# Design review: a minibinder for a Demequina antitoxin

The target is a type II toxin-antitoxin system prevent-host-death family antitoxin from Demequina, possibly a single domain of it.

Target sequence: MTATSDYPSMADARASLAAVLDAAAAGGAVTIGRRGRPASAVVGAEQLRAFLARSVPSRAQVLVEDDGFVLLLEGSPFVSEGETLDDAVTEMILALREYAEDWVDHLHAASNHEQSWGLVNLVRLSDDGQLAGWLTA

Starting binder sequence: QERRERFSERLEEFIEELREELEPAMEASGENGEEVELLLRAAEDLYEFLVGDDDDDDDEFDDEFYERFFERRVPIFKRLIRRLR

Modelled complex:
């Protein structure tokens, strides 16, 4: 595919929305153009999630204490704690979801948060079970 | 911008406090060395995560988010330090 979008305008994409979604589900990245703006790509959600899960490792470290657990994601500031590992994982998921919400809302515009695109979209595309698996893999 | 700088100073102070508290543990114990190293790296990552080189596209600094995020982690770090001392 070249610089020309599969659907050069919003109107073209809207007219063929089912075809756009079907092509994305089949594994294609379907491009949609907008006049004077960067093109967008529609991709299968689970395909993107799986790619991000492989590309953005959690680097989770577990620190065991007297009567609890601390979960820390090396290379990031995310730290949580709980009486059980499951509790620490649950707290971490909540922290990640809170960050992802704030990132989409406004933090993506800050240069020190630009690199979080992969993490944030992995979080937004995953259910809690998938995130728990990603944290404990 | 000015709120960001004040927050950065508080974060730098916190990281320096952590280093001072952990320095004896680093010198005294090999068995705790891995945990100390992880904690110091986490603190440095926290600094880089919250303090950027450039923030010119944001109409206002969201100090509510940064304050909340930082304050929720402080007790965890302090408890781990007490364990390692």

All structures and outcomes described here are computed predictions, and none has been verified by measurement.

## The target's strands and the surface around P77 and F78

The D56F/I76L change seems, in the model, to hurt binding. Binder D56 is a loop residue with no lasting target contact, while I76, on helix 3, rests against the target's V70, V79, S80 and E81. The variant cannot be placed reliably on the target, so neither swap can be singled out. The starting sequence remains the working design.

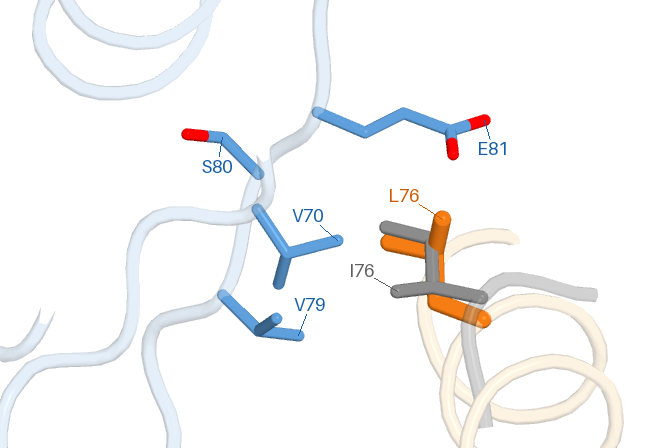
Binder swap I76L beside target V70, V79, S80 and E81, with the old side chain gray, the new one orange and target residues blue. The close-ups each come from a single predicted structure, whose polar contacts are dashed; the text follows the consensus of the predictions, so the two can differ.

Set against the working design, F69L/R79E is predicted to bind less well. On binder helix 3, F69 lies against the target's P77 and F78, and R79 forms a salt bridge with target E81. The new arrangement is uncertain, but shrinking the nonpolar contact and reversing the charge could each contribute. Neither swap is kept.

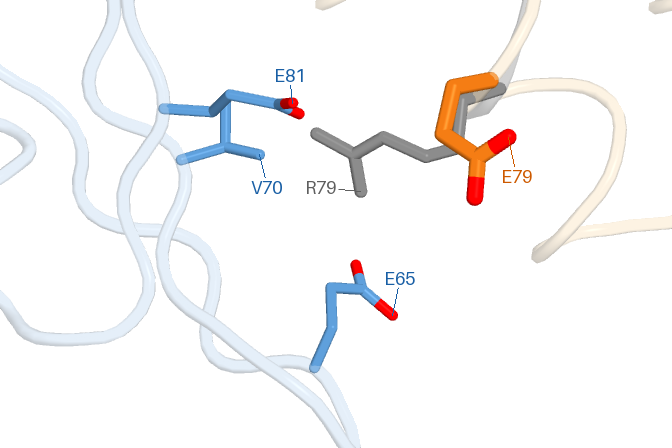
Binder swap R79E with target E65, V70 and E81.

Under F69R, predicted affinity moves downward. This design isolates binder position 69, although it yields no dependable model of the complex. The target's proline and phenylalanine offer a nonpolar surface that plausibly suits an aromatic ring better than a charged side chain. F69 stays.

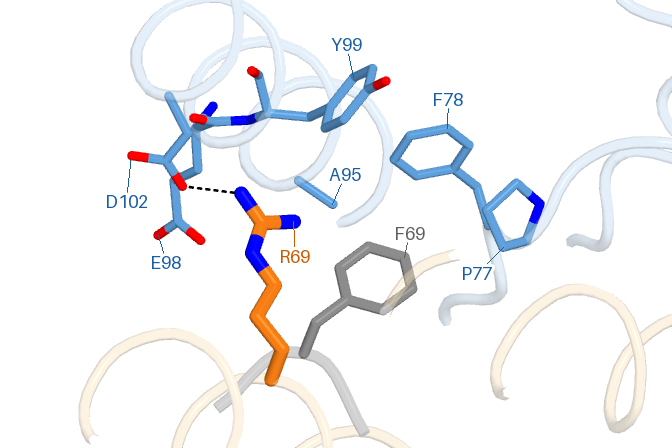
Binder swap F69R with target P77, F78, Y99 and their neighbors.

Relative to the working design, F49L/F69L is expected to bind far worse. Binder F49, on helix 2, contacts the target's P77, F78, Y99 and H113, and its backbone hydrogen-bonds to N112 and H113. The variant's placement is unresolved. Leucine is still hydrophobic, so the loss suggests that ring size and shape matter at one or both positions. The pair is dropped.

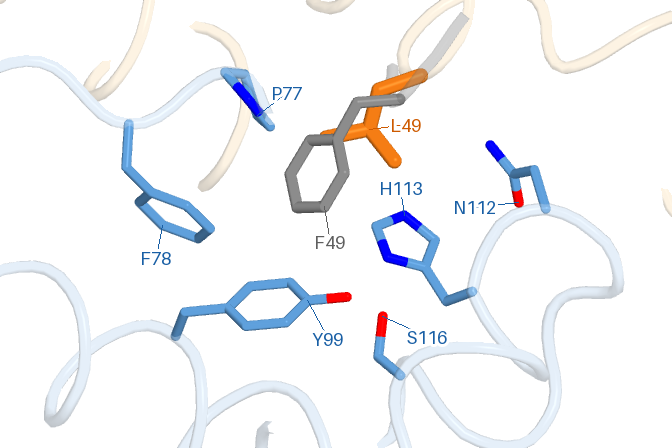
Binder swap F49L with target P77, F78, Y99, N112 and H113.

Against the target, D53G/E60R/F69R is predicted to perform worse than the working design. In the binder's loop, D53 only grazes target S111 and E60 has no regular partner. No trustworthy complex emerges. Since F69R is unfavorable alone, it could account for the result without either loop swap, and all three are set aside.

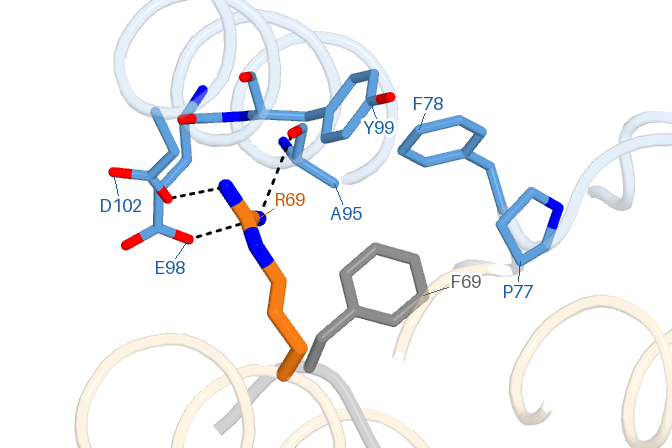
Binder swap F69R with target P77, F78, A95 and E98.

Incorporating R4D/F49Y/R68H is expected to reduce affinity sharply. Binder R4, on helix 1, makes no sustained target contact, but R68, on helix 3, pairs with the target's E98 and D102. Histidine is shorter and mostly neutral, and tyrosine adds a hydroxyl where F49 is closely surrounded. Either could be costly, though the model gives no reliable geometry to check. The design is discarded.

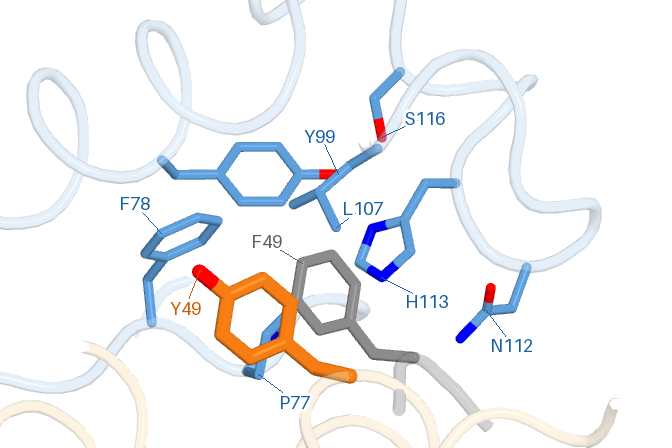
Binder swap F49Y with target P77, F78, Y99, L107 and H113.

The L46M/L50N change seems to hurt predicted binding. Both sit on binder helix 2, where L46 leans on target P77 and L50 brushes target N112. The variant's position on the target is unclear. A more flexible side chain at 46 might fit less snugly, or a polar one at 50 might unsettle the helix. Both leucines stay.

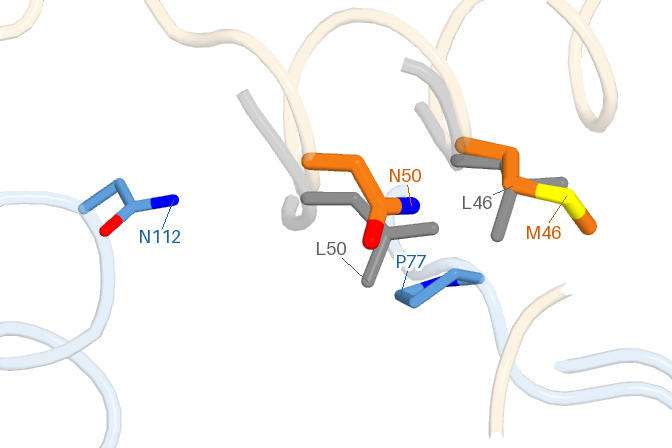
Binder swaps L46M and L50N with target P77 and N112.

Compared with the working design, D54Y/I76W has inferior computed binding. Binder D54 only skims the target's S111 and N112 from the loop. Tryptophan may be too bulky for the place I76 occupies over the target's strands, but with two swaps and no settled complex, that is conjecture. The starting sequence still stands.

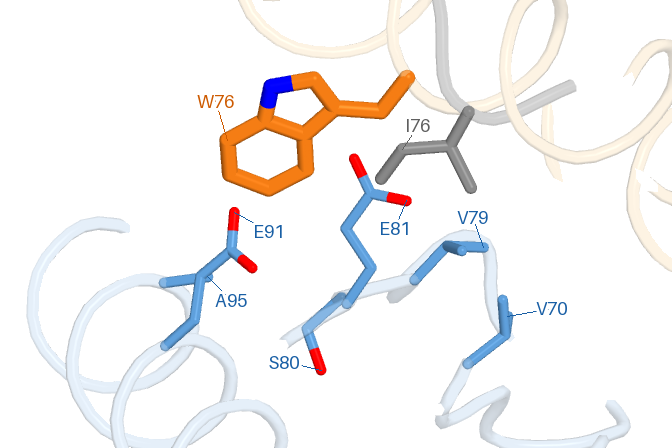
Binder swap I76W with target V70, V79, S80 and E81.

## Helix 2 and the edges of the interface

Under E34R, predicted affinity moves strongly upward. Binder E34, on helix 2, has no stable target contact, whereas arginine hydrogen-bonds to target Q61. Elsewhere, binder D45 gains contact with target P77, and binder E48 gains a backbone hydrogen bond to target N112. A long, positive hydrogen-bond donor probably suits this edge, which also holds the target's acidic E74, and may help seat the whole helix. This becomes the working design.

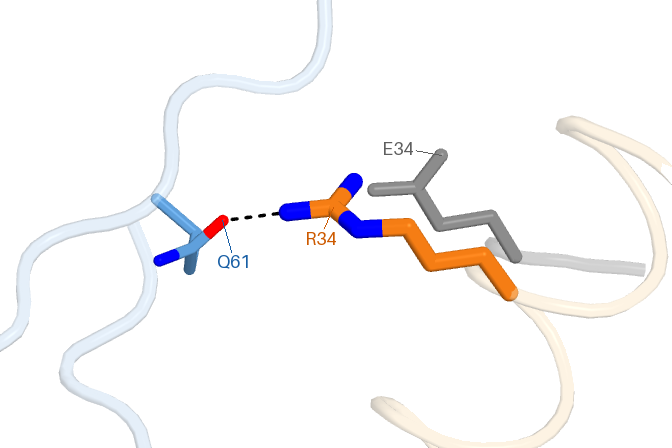
Binder swap E34R with target Q61.

Relative to the working design, E16A/D45A/D63T is predicted to bind better. Binder positions 16, on helix 1, and 63, on helix 3, have no consistent target contact before or after. On helix 2, A45 keeps the target's S76 and P77 but gives up the aspartate's contact with G75 and its hydrogen bond to the S76 backbone. Binder E60 now reaches target A109, and binder Y66 reaches target L107.

A small, helix-friendly residue may sit more comfortably against this loop than a charged one, but the credit cannot be divided. All three swaps are carried forward.

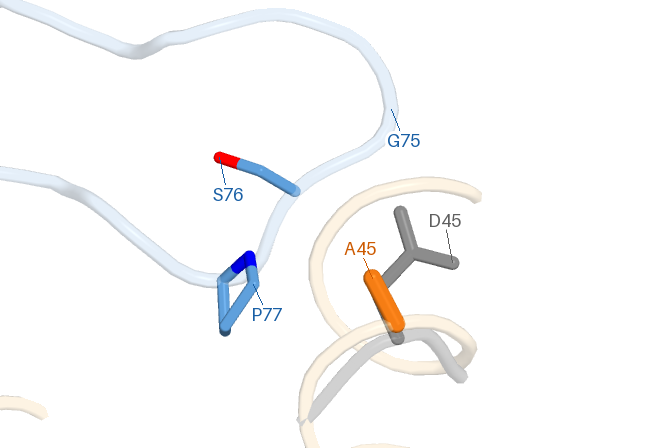
Binder swap D45A with target G75, S76 and P77.

Against the target, R41Y/D56N/L80E is modelled as on a par with the working design. Binder R41, on helix 2, forms a salt bridge with target E74 but also lies near the positive R59 of the target; tyrosine engages neither. N56 loses a faint loop contact. On helix 3, E80 trades leucine's contacts with target E65 and V70 for a like charge near E65. These positions may be tolerant, or the effects may cancel. The swaps are not adopted.

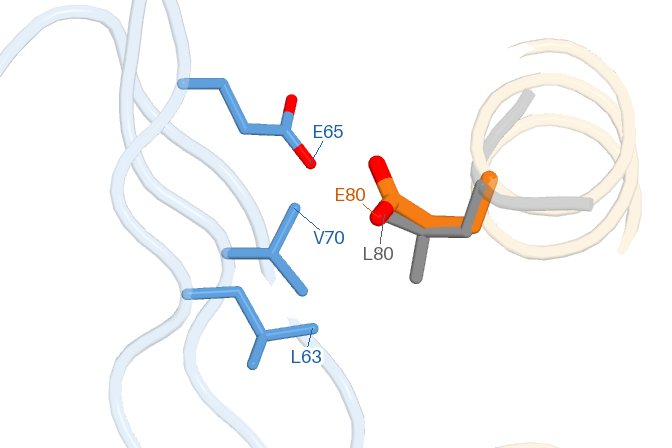
Binder swap L80E with target L63, E65 and V70.

Incorporating R41E/E60A/I76L is not expected to alter affinity appreciably. Binder E41 puts a negative charge near target E74, A60 touches target A109 and A110, and L76 keeps target V79, S80 and E81 while losing V70. Binder D56 gains a hydrogen bond to target S111, and binder L80 leaves target E65. The salt bridge at 41 again looks dispensable, and leucine appears acceptable at 76 in this setting. The working design is unchanged.

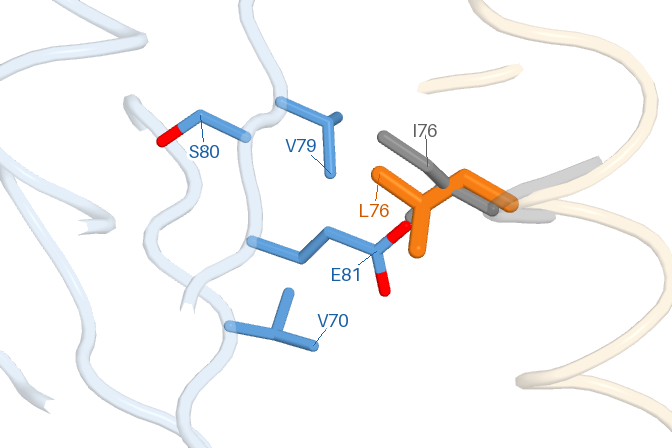
Binder swap I76L with target V70, V79, S80 and E81.

The A45V/D56R/R72E change seems to hurt, by the model's estimate. Binder V45 adds contact with target G75, and R56 meets target A110. On helix 3, E72 replaces a salt bridge to target E98 with a like-charge pairing. Binder R41 also loses target E74, and binder F49 loses target F78. Repulsion at 72 is a likely cause, though the branched valine could also shift helix 2. None is retained.

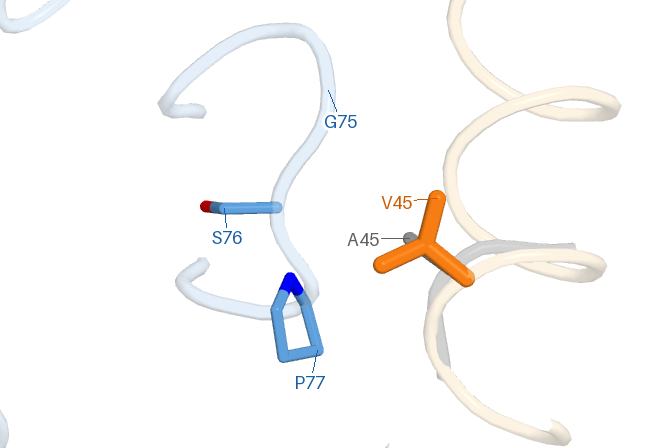
Binder swap A45V with target G75, S76 and P77.

## Helix 3 and its neighbors

Set against the working design, F77A shows far inferior predicted binding. Binder F77, on helix 3, touches target V79, and alanine does not. Contacts also disappear further away: binder F49 with target F78, binder E60 with target A109, and binder Y66 with target L107. Such scattered losses suggest that the ring supports the binder's own shape as well as meeting the target. F77 stays.

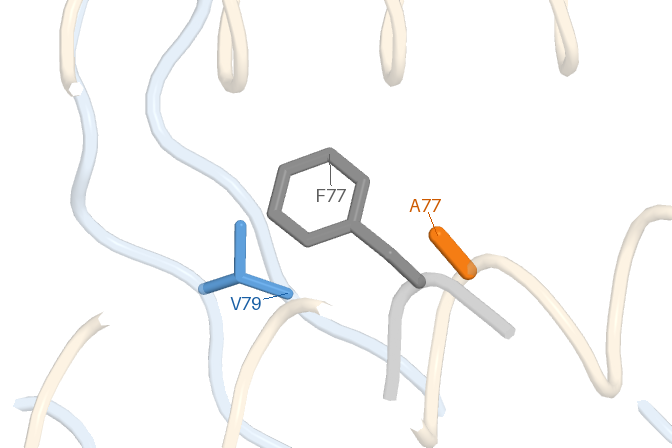
Binder swap F77A with target V79.

Under L39I/F65Q/R72K, computed affinity moves downward. Binder position 39, on helix 2, loses a marginal contact with target L72. On helix 3, F65 lies against the target's Y99, D102 and L107, whereas glutamine offers only a hydrogen bond to D102. K72 keeps its charge but not the salt bridge to target E98, and binder D62 loses its hydrogen bond to target H106. Lost aromatic packing and lysine's shorter reach are both plausible causes. The design is rejected.

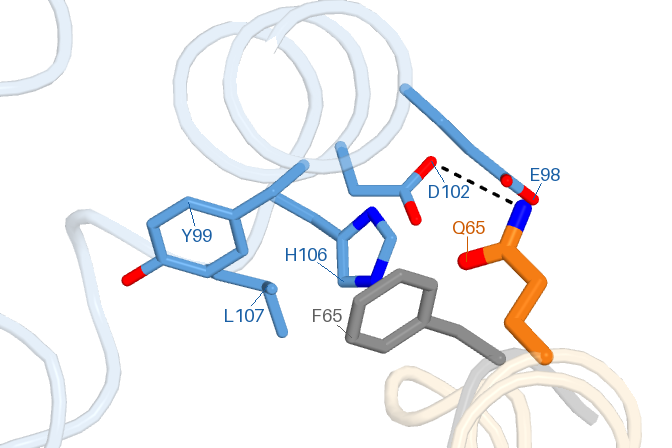
Binder swap F65Q with target E98, Y99, D102, H106 and L107.

Relative to the working design, R41Q/I81L is predicted to bind better. Binder Q41 only lightly meets the target's E74 and G75, giving up both the salt bridge and the like charge near target R59. Binder position 81, on helix 3, has no regular target contact either way, and binder L80 loses target E65.

Relief from R59 cannot be the whole explanation, since the designs with tyrosine or glutamate at 41 also remove that charge without a net gain. Leucine at 81 might favor the helix, but the contacts do not settle the cause. Both swaps join the working design.

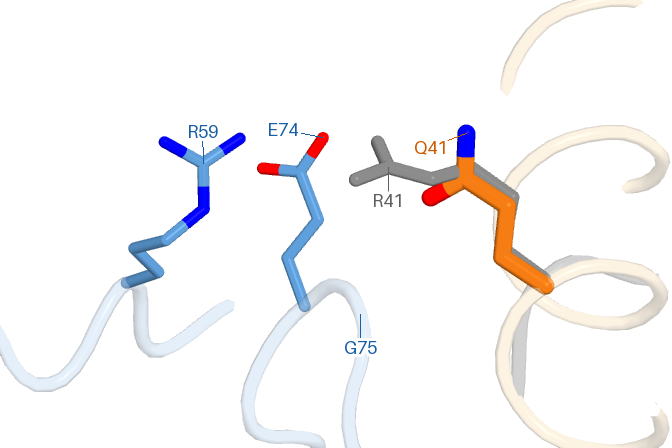
Binder swap R41Q with target R59, E74 and G75.

Against the target, R73F is expected to perform far worse than the working design. Binder R73, on helix 3, lies along target V79 and hydrogen-bonds to its backbone. Phenylalanine keeps the contact but cannot donate the bond. This single swap suggests that the target's strand needs a polar partner here, for which hydrophobic bulk is no substitute. R73 stays.

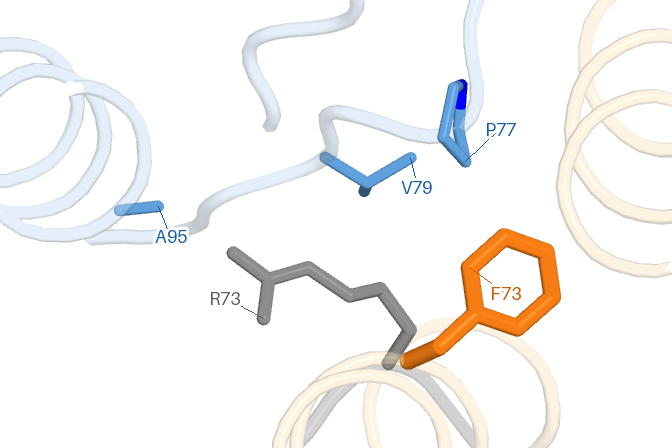
Binder swap R73F with target P77, V79 and A95.

## The target's loops

Incorporating A42G/D53G/F69R will, in the prediction, greatly reduce affinity. Binder positions 42 and 53 touch the target only lightly before and after, though glycine at 42 may loosen helix 2. Binder R69 forms a salt bridge with target E98 but abandons P77 and F78, while binder D62 loses target H106. As in every design that replaces F69, the result is a loss, so the new ion pair apparently cannot make up for the ring. The swaps are dropped.

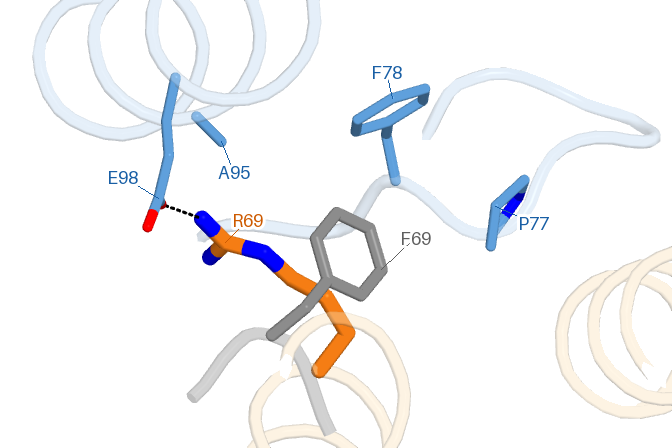
Binder swap F69R with target P77, F78, A95 and E98.

The E60R change seems to do next to nothing to predicted binding. Binder E60 now only grazes target H106; arginine instead rests against target A109, and binder L80 regains target E65. Indifference to a charge reversal suggests that this loop position is peripheral. The working design keeps E60.

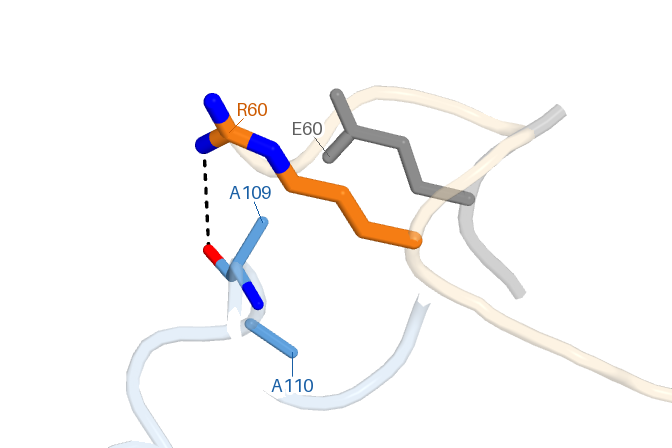
Binder swap E60R with target A109 and A110.

## The resulting complex

The best design overall carries E16A/E34R/R41Q/D45A/D63T/I81L. It is predicted to bind far better than the start, with a confidently modelled interface in which binder R34 now forms a salt bridge with target E74.

Final binder sequence: QERRERFSERLEEFIAELREELEPAMEASGENGREVELLLQAAEALYEFLVGDDDDDDDEFDTEFYERFFERRVPIFKRLLRRLR

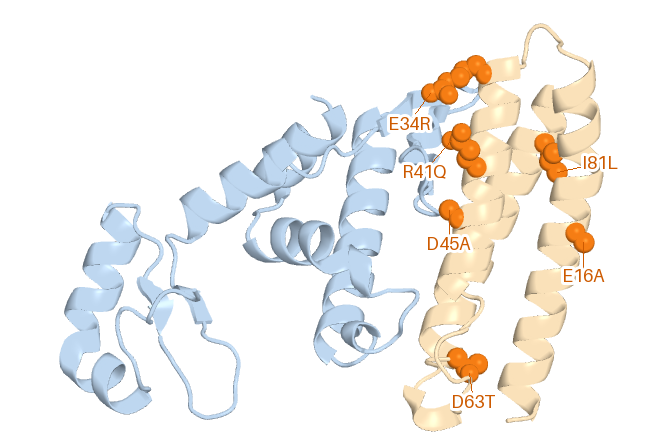
The whole final complex, with the target pale blue, the binder pale orange and side chains that differ from the start as orange spheres.

## What this target wants

The predictions favor an aromatic center on the binder: F49 and F69 over the target's P77 and F78, F65 against target Y99 and L107, and F77 as a likely internal support. Single swaps back this up at 69 and 77, while the evidence at 49 and 65 comes from combined changes. Binder 76 appears to suit a medium aliphatic residue over the target's strands.

Around that center, the predictions favor arginine. The clearest cases are binder R34, near target Q61 and E74, and binder R73, bonded to the backbone of target V79. Binder R68 and R72 facing target E98, and R79 facing target E81, also look worth keeping, though none is tested alone. Alanine at binder 45 and glutamine at 41 belong to favored combinations, and position 60 appears permissive.

The predictions argue against shrinking the binder's central rings or making them polar, placing acids opposite the target's E98 or E81, and trading the hydrogen bond at binder 73 for a purely hydrophobic contact.